Scientist: How does a nanobody grip a surface where greasy side chains lie among charged groups and backbone that needs hydrogen-bond partners? That is the problem posed by this S-protein homolog from Linum tenue.

The target sequence is: MFLACIVIMNDVVKADSRDGIFPTKKMVMIGNALGGNVQLKAHCKSRDDDLGVRVLGPGQEFHFKFWTSMLFTTVFYCSFEWLGSGGLHWYDVYDDNRDF

The starting nanobody is: QVQLQESGGGLVQPGGSLRLSCAASGLIGSIVAMSWYRQAPGKERELVATTLVDSDNPQYADSVKGRFTISRDNAKNTVSLQMNSLKPEDTAVYYCNLIAENGTNYKEYWGQGTQVTVSS

Predicted complex (target, then binder):
Amino acid sequence: MFLACIVIMNDVVKADSRDGIFPTKKMVMIGNALGGNVQLKAHCKSRDDDLGVRVLGPGQEFHFKFWTSMLFTTVFYCSFEWLGSGGLHWYDVYDDNRDF
Amino acid sequence: QVQLQESGGGLVQPGGSLRLSCAASGLIGSIVAMSWYRQAPGKERELVATTLVDSDNPQYADSVKGRFTISRDNAKNTVSLQMNSLKPEDTAVYYCNLIAENGTNYKEYWGQGTQVTVSS
């Protein structure tokens, strides 16, 4: 039984324009908070980018940064797999409509 | 350019042992994770054993704990799976999986698979 899930934190990198509409830089952090010393395999991508496959040991994290779309269409999604997961579990880790 | 060569599969009676090997050549980076998967007829591919290179903390599916041992030889870029006390339910095609890092690039490599058949 797993006691935790993946925690996603957005981070806003400051924009330098006072009056313009500029893309916002975002950061998504994905950490392995699974119990039982279980390793987490994550494969994250968007429509245009494939961030590659990562394997995280207990308590390990990775992050990625990106500029948001001016049309609010940016989505990053990841598959997650671990021993006992029964296959891949998909999650939208960032969605402009949800997280901007 | 990157090639994974698997060996060691075959036919064995229940209770027997096999040792699978997977040798990597042509890698342009550092291996960060090594895994074995298997796929039995009519079933989805499942993770059997995995280890991170830097943590030396191998992990195993419950169905194989105590019977299978993953190991590596970093000098030869080889990962092995020692399979003891084999059961008919271990019959499957076994796949080697490596994840390598080159700077900020992470790439996943799969072997072609090797058949293990355990029959009474």
């Amino acid at each position: 039984m797993f006691l935790a899930c993946i925690v996603i934190m957005n981070d806003v990198v400051k924009a330098d324009s006072r009056d313009g509409i500029f893309p916002t830089k975002k950061m998504v952090m994905i950490g392995n908070a699974l119990g039982g010393n279980v390793q987490l395999k994550a494969h994250c991508k968007s429509r245009d980018d494939d961030l590659g496959v990562r394997v995280l040991g207990p308590g390990q994290e990775f992050h990625f940064k990106f500029w948001t779309s001016m049309l609010f269409t940016t989505v990053f999604y990841c598959s997650f797999e671990w021993l006992g997961s029964g296959g891949l579990h998909w999650y939208d880790v960032y969605d402009d409509n949800r997280d901007f | 350019q990157v090639q994974l060569q698997e060996s060691g599969g075959g036919l064995v009676q229940p209770g027997g042992s096999l040792r699978l090997s997977c040798a990597a050549s042509g890698l342009i980076g550092s291996i960060v994770a090594m895994s074995w998967y298997r796929q039995a007829p009519g079933k989805e591919r499942e993770l059997v054993a995995t280890t991170l290179v830097d943590s030396d903390n191998p992990q195993y599916a419950d169905s194989v704990k105590g019977r299978f041992t993953i190991s590596r030889d970093n000098a030869k870029n080889t990962v092995s799976l020692q399979m003891n006390s084999l059961k008919p339910e271990d019959t499957a095609v076994y796949y080697c999986n490596l994840i390598a890092e080159n700077g900020t690039n992470y790439k996943e490599y799969w072997g072609q698979g090797t058949q293990v058949t355990v029959s009474s």

Colleague: It has to match both shape and polarity, and the starting design has no reliably predicted position on the target. All structures and outcomes here are computed, with each substitution's effect inferred from a predicted interface rather than measured. Numbering runs sequentially along each chain, without an antibody scheme.

Scientist: Then Tyr106, in the binder's CDR3 loop, has no assignable contacts. Is Y106N deleterious to binding?

Colleague: No, it is predicted to be advantageous, and this mutant becomes the working design. Asn106 hydrogen-bonds to the backbone of target Val53 through both its backbone and its side chain. The small amide probably helps the loop settle against that strand.

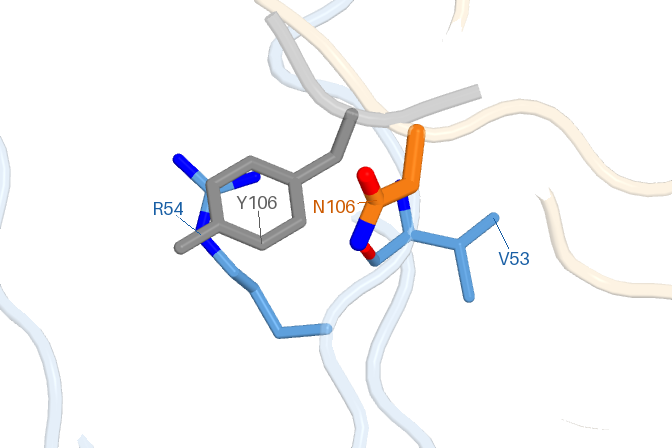
Y106N is shown with the old side chain gray, the new one orange, and target Val53 and Arg54 blue. In every panel, a dashed line is a polar contact in that particular model; the discussion ignores those that don't recur across predictions.

Scientist: N106Q lengthens the amide bonded to target Val53. Tighter or looser binding?

Colleague: Neither, really, in the prediction, so Asn106 stays. Gln106 lies against target Arg54 and hydrogen-bonds to the target backbone at Val55. Contacts elsewhere are both gained and lost, and the exchanges seem to balance.

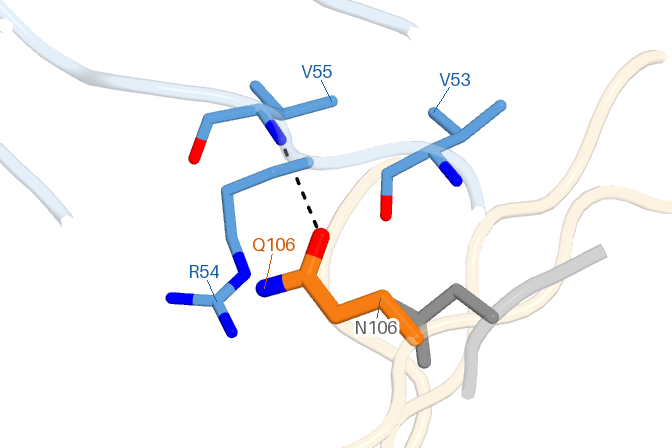
N106Q is shown with target Val53, Arg54 and Val55.

Scientist: In CDR3, Ile99 rests against target Lys41 and Val53, while Asn106 bonds to that same valine. True or false: with I99H and N106D, the binder no longer binds as well as the working design.

Colleague: True, it is predicted to bind far less well, with no dependable placement. Losing a greasy contact or putting an acid beside the strand could be responsible.

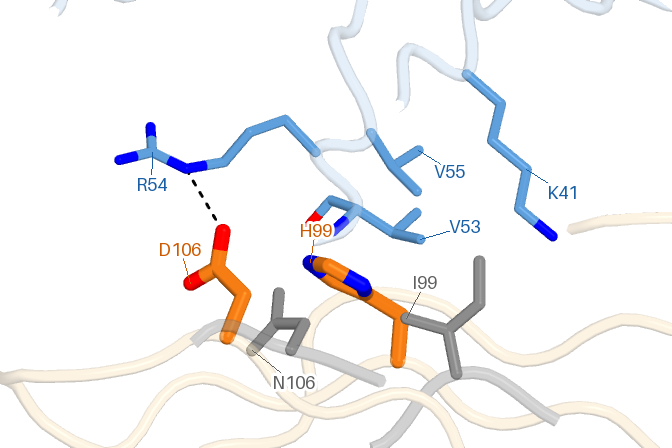
I99H and N106D appear with target Lys41, Val53, Arg54 and Val55.

Scientist: Gln59 in CDR2 bonds to the target backbone at Asn37 and Gln39 and touches target Leu83. Would you expect Q59I to help, together with I99V, which trims the side chain against target Lys41 and Val53?

Colleague: No, the pair should greatly hinder engagement, and no clear complex emerges. Isoleucine cannot make glutamine's side-chain hydrogen bonds, a plausible cause, though neither substitution is isolated.

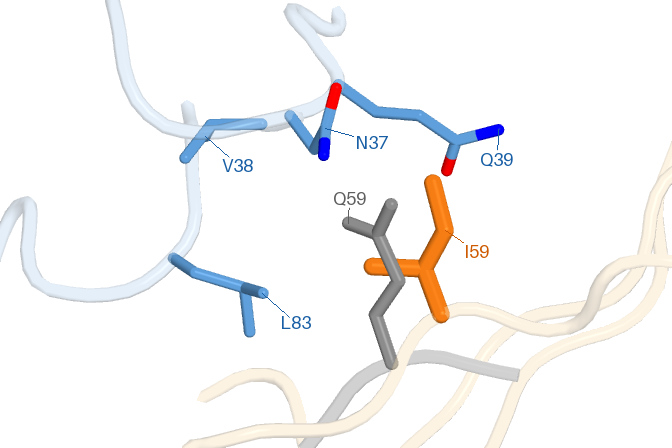
Q59I is shown with target Asn37, Val38, Gln39 and Leu83.

Scientist: Thr50 in CDR2 grazes target Gln39, and Glu108 in CDR3 forms a salt bridge with target Lys41. Is T50L with E108D deleterious?

Colleague: No, it is computed to be advantageous, and both are carried forward. Leu50 presses against target Gln39, while Asp108 keeps the bridge and adds contact with target Val53. Binder Leu47 gains target Trp82, though binder Leu52 loses target Gln39. Closer packing may explain the benefit, which belongs to the pair.

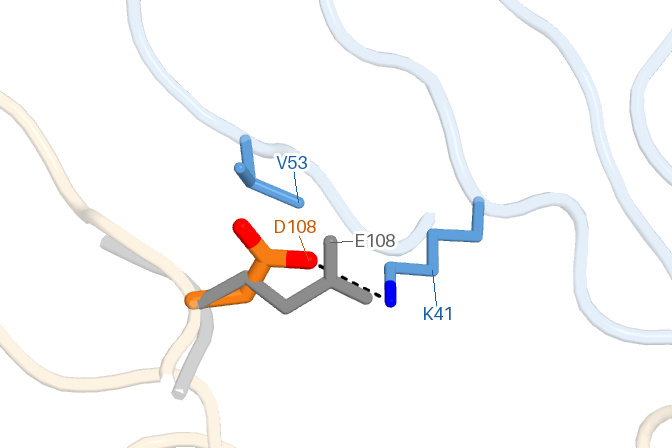
E108D is shown with target Lys41 and Val53.

Scientist: Ala33 in CDR1 only brushes target Val55. Tighter or looser after A33K?

Colleague: Far looser, by prediction, with no settled arrangement. A long, positive side chain probably lacks room here and may repel target Lys41.

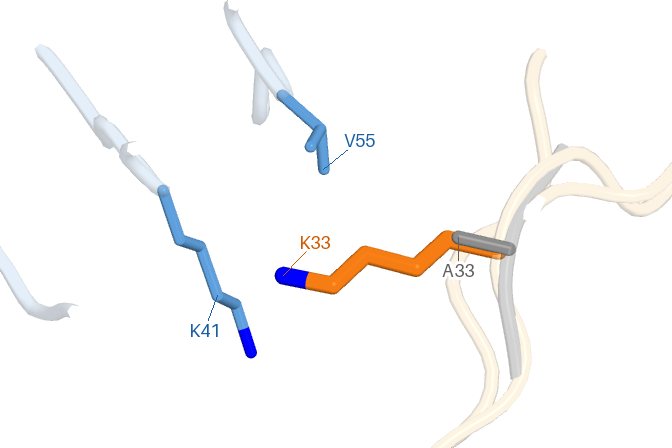
A33K is overlaid on the earlier design's pose beside target Lys41 and Val55.

Scientist: Leu52 in CDR2 touches target Val55, and binder Asp108 meets target Lys41 and Val53. True or false: L52I with D108E weakens binding.

Colleague: False; it should bind about as well, and the working design stands. Ile52 touches target Gln39 as well as Val55. Glu108 keeps the salt bridge but loses target Val53, and binder Leu47 loses target Trp82. These changes may offset each other.

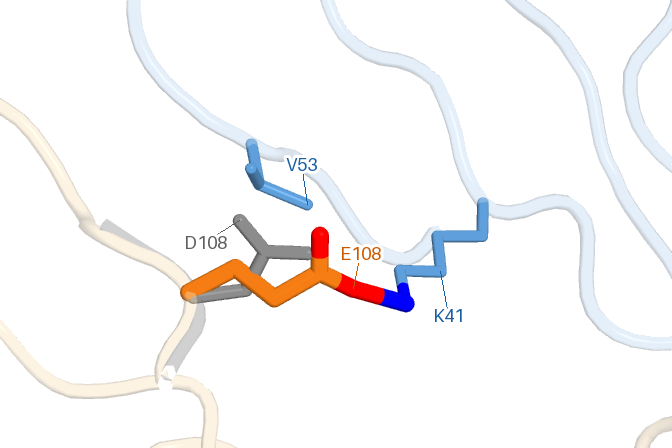
D108E is shown with target Lys41 and Val53.

Scientist: Asn97 in CDR3 hydrogen-bonds to target Lys41. Would you expect N97F to help engagement?

Colleague: No, it should hinder it severely, and the binder has no convincing placement. Phenylalanine cannot replace that hydrogen bond, and its ring may crowd the lysine's charged tip.

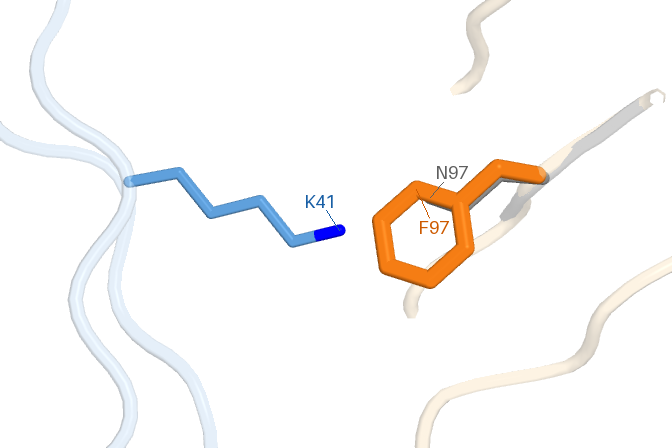
N97F is overlaid on the earlier design's pose beside target Lys41.

Scientist: Binder Asn106 pairs backbones with target Val53, while Asp108 touches that valine and bridges to target Lys41. Is N106G with D108V deleterious?

Colleague: Yes, strongly so in the prediction, which finds no trustworthy complex. Valine removes the charge, and glycine may make the loop too flexible. This mutant cannot separate those effects.

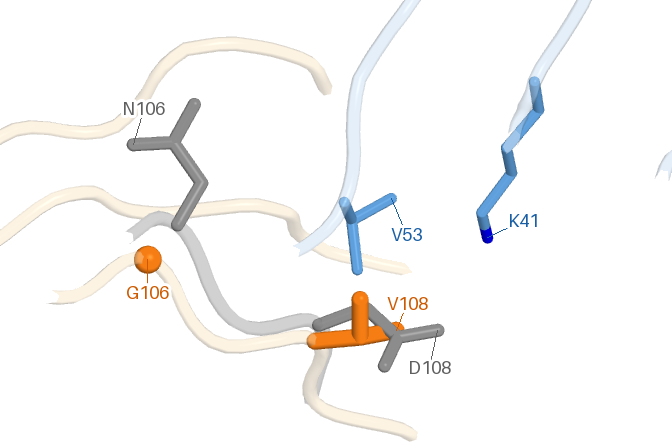
N106G and D108V are overlaid on the earlier design's pose beside target Lys41 and Val53.

Scientist: In CDR2, Leu52 lies against target Val55 and Asn57 skims target Asn37. Tighter or looser after L52Y with N57D?

Colleague: Much looser, as modelled. Tyr52 still meets target Val55, but Asp57 has no lasting partner, and binder Leu47 loses target Trp82. Added bulk or an unpaired charge may matter, but these modest contact changes hardly explain so large a drop.

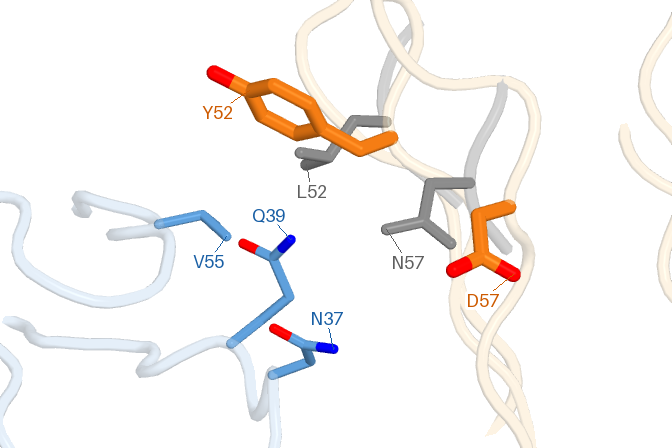
L52Y and N57D appear with target Asn37, Gln39 and Val55.

Scientist: Binder Gln59 bonds to the backbone of target Asn37. True or false: with Q59E, the binder no longer holds on as well.

Colleague: False; predicted binding is about equal, and Gln59 stays. Glu59 hydrogen-bonds to target Gln39 and rests against it and target Leu83. A similarly shaped polar side chain apparently finds compensating contacts.

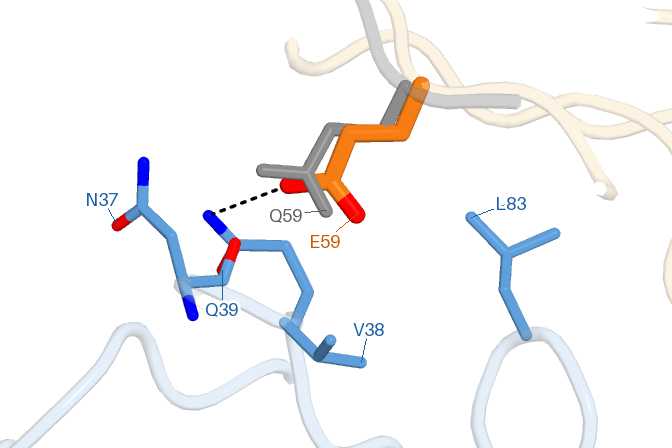
Q59E is shown with target Asn37, Val38, Gln39 and Leu83.

Scientist: Binder Ile99 still touches target Lys41 and Val53. Would you expect I99L to help?

Colleague: No, it should hinder engagement. Leu99 keeps only the valine contact, and binder Asn105 loses its hold on target Leu51 and the backbone of target Asp50. Moving the side chain's branch point outward may shift CDR3.

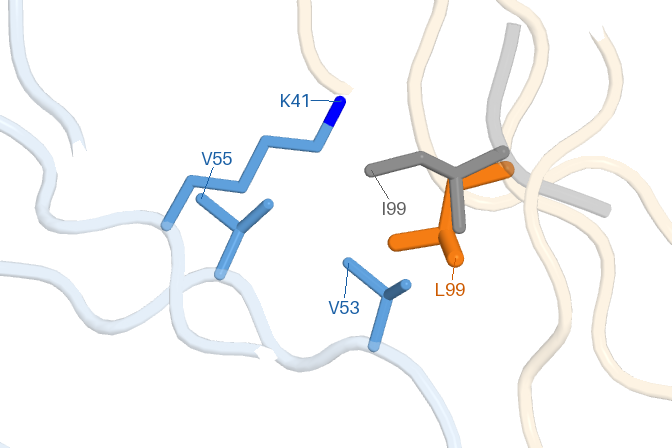
I99L is shown with target Lys41, Val53 and Val55.

Scientist: Is D108V alone deleterious, given the binder aspartate's salt bridge to target Lys41 and contact with target Val53?

Colleague: Yes, the predicted loss is large, leaving no reliable docking. This substitution suffices without the glycine at 106, probably because valine cannot pair with the lysine's charge.

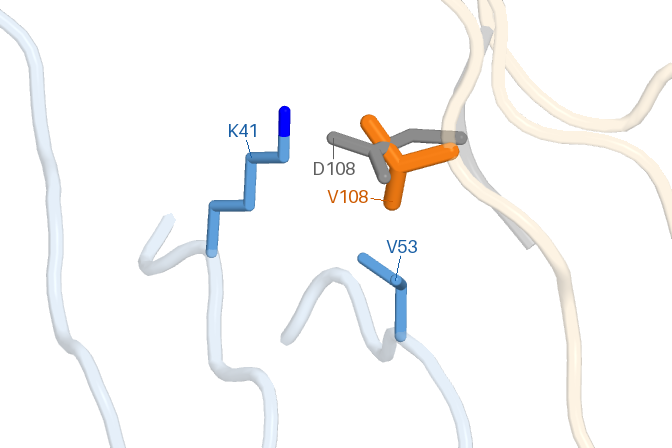
D108V is overlaid on the earlier design's pose beside target Lys41 and Val53.

Scientist: Binder Asn106 shares a backbone hydrogen bond with target Val53. Tighter or looser after N106H?

Colleague: Tighter, by prediction, and His106 joins the working design. It keeps the backbone bond while lying against target Arg54 and hydrogen-bonding to it, which probably contributes. Binder Ala33, Ser35 and Leu47 gain contacts with target Val55, Lys41 and Glu81, respectively. Binder Ile99 loses target Lys41, and binder Asn105 releases target Asp50 and Leu51, so those contacts seem dispensable.

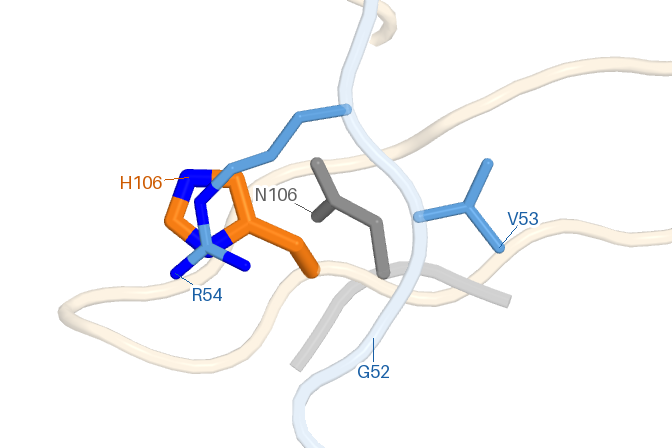
N106H is shown with target Gly52, Val53 and Arg54.

Scientist: Binder Leu50 now nestles among target Gln39, Val55 and Leu83. True or false: L50Y binds less well than the working design.

Colleague: True, far less well in the prediction, with no well-defined complex. A space that accommodates leucine may be too cramped for a rigid aromatic ring.

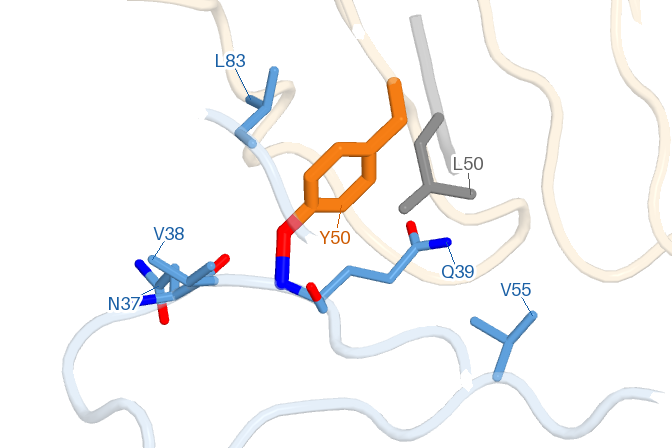
L50Y is shown with target Asn37, Val38, Gln39, Val55 and Leu83.

Scientist: L50F replaces that same leucine, and A33P replaces the binder alanine resting on target Val55. Would you expect the pair to help?

Colleague: No, it should greatly hinder engagement, and the placement is again uncertain. That fits crowding by a ring at binder position 50, but proline could also distort CDR1.

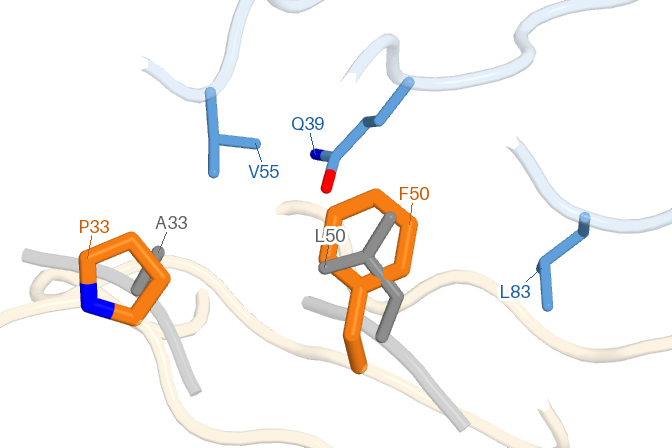
L50F and A33P appear with target Gln39, Val55 and Leu83.

Scientist: Binder Leu52 touches target Gln39 and Val55, and binder Ile99 touches target Val53. Is L52I with I99V deleterious?

Colleague: No, it is predicted to be advantageous, and both are kept. Ile52 retains those contacts and adds target Leu56, while Val99 still meets target Val53. The fit may be snugger, though neither earns sole credit. Valine's acceptance here points toward Q59I as the earlier problem, although the surrounding sequence has changed.

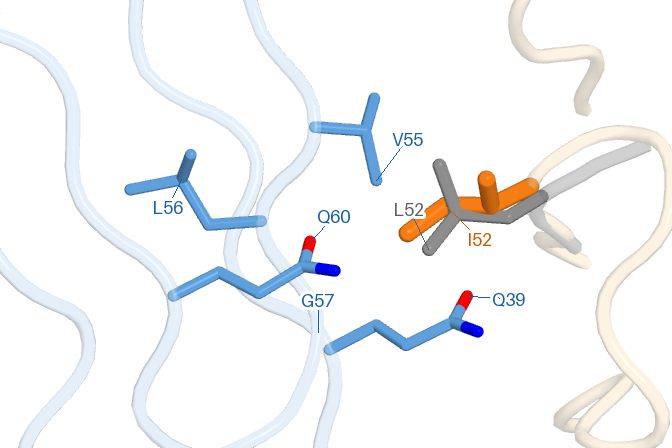
L52I is shown with target Gln39, Val55, Leu56, Gly57 and Gln60.

Scientist: Ser55 in CDR2 grazes target Gln39, and Asn105 in CDR3 now lacks a steady partner. Tighter or looser after S55N with N105R?

Colleague: Looser, as computed, so neither is kept. Asn55 only skims target Gln39 and Pro58, and Arg105 finds no consistent partner. The contacts do not explain the decline.

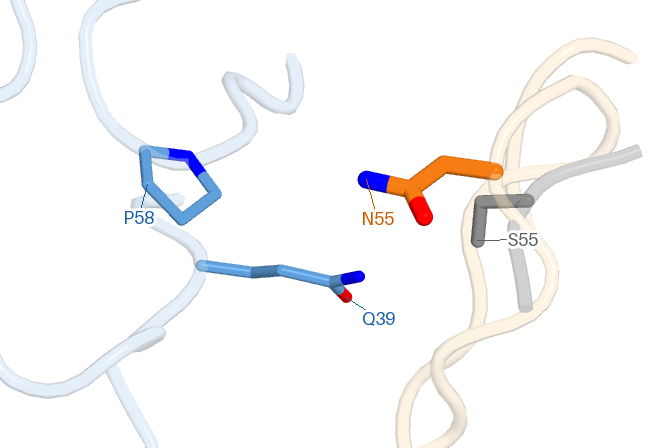
S55N is shown with target Gln39 and Pro58.

Scientist: Which design comes out best overall?

Colleague: The one carrying T50L, L52I, I99V, Y106H and E108D relative to the start. Its predicted binding is far better than the starting design's, though confidence in the interface is moderate.

Its sequence is: QVQLQESGGGLVQPGGSLRLSCAASGLIGSIVAMSWYRQAPGKERELVALTIVDSDNPQYADSVKGRFTISRDNAKNTVSLQMNSLKPEDTAVYYCNLVAENGTNHKDYWGQGTQVTVSS

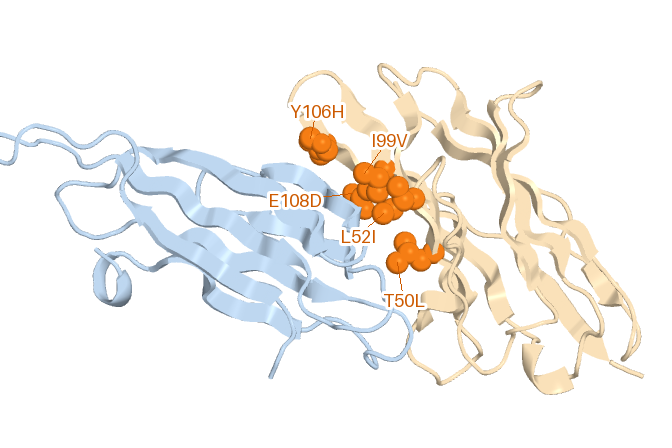
The whole final complex shows the target pale blue, the binder pale orange, and side chains differing from the start as orange spheres.

Scientist: What does this target want from a binder, then?

Colleague: The predictions favor a CDR3 backbone paired with the target strand at Val53. Histidine does best among the residues tried at binder position 106, where it also engages target Arg54.

They favor compact nonpolar side chains nearby. Binder Ala33, Leu50 and Ile52 gather around target Val55, and binder Val99 covers target Val53. Framework Leu47 extends the packing to target Glu81, Trp82 and Leu83, though its contribution is untested.

Target Lys41 appears to want polar company, supplied by hydrogen bonds with binder Ser35, Tyr37 and Asn97. An acid is favored at binder position 108, although the final model shows Asp108 against target Val53 without the earlier salt bridge. Binder Asn57 and Gln59 hydrogen-bond along the target loop at Asn37 and Gln39, and glutamate seems tolerable at 59.

In the binder, the predictions argue against lysine at 33, tyrosine at 50, phenylalanine at 97, valine at 108 and, less strongly, leucine at 99. Phenylalanine at 50, tyrosine at 52 and isoleucine at 59 are suspect too, but appear only in paired substitutions. What fares best is close packing that leaves the target's polar groups with partners.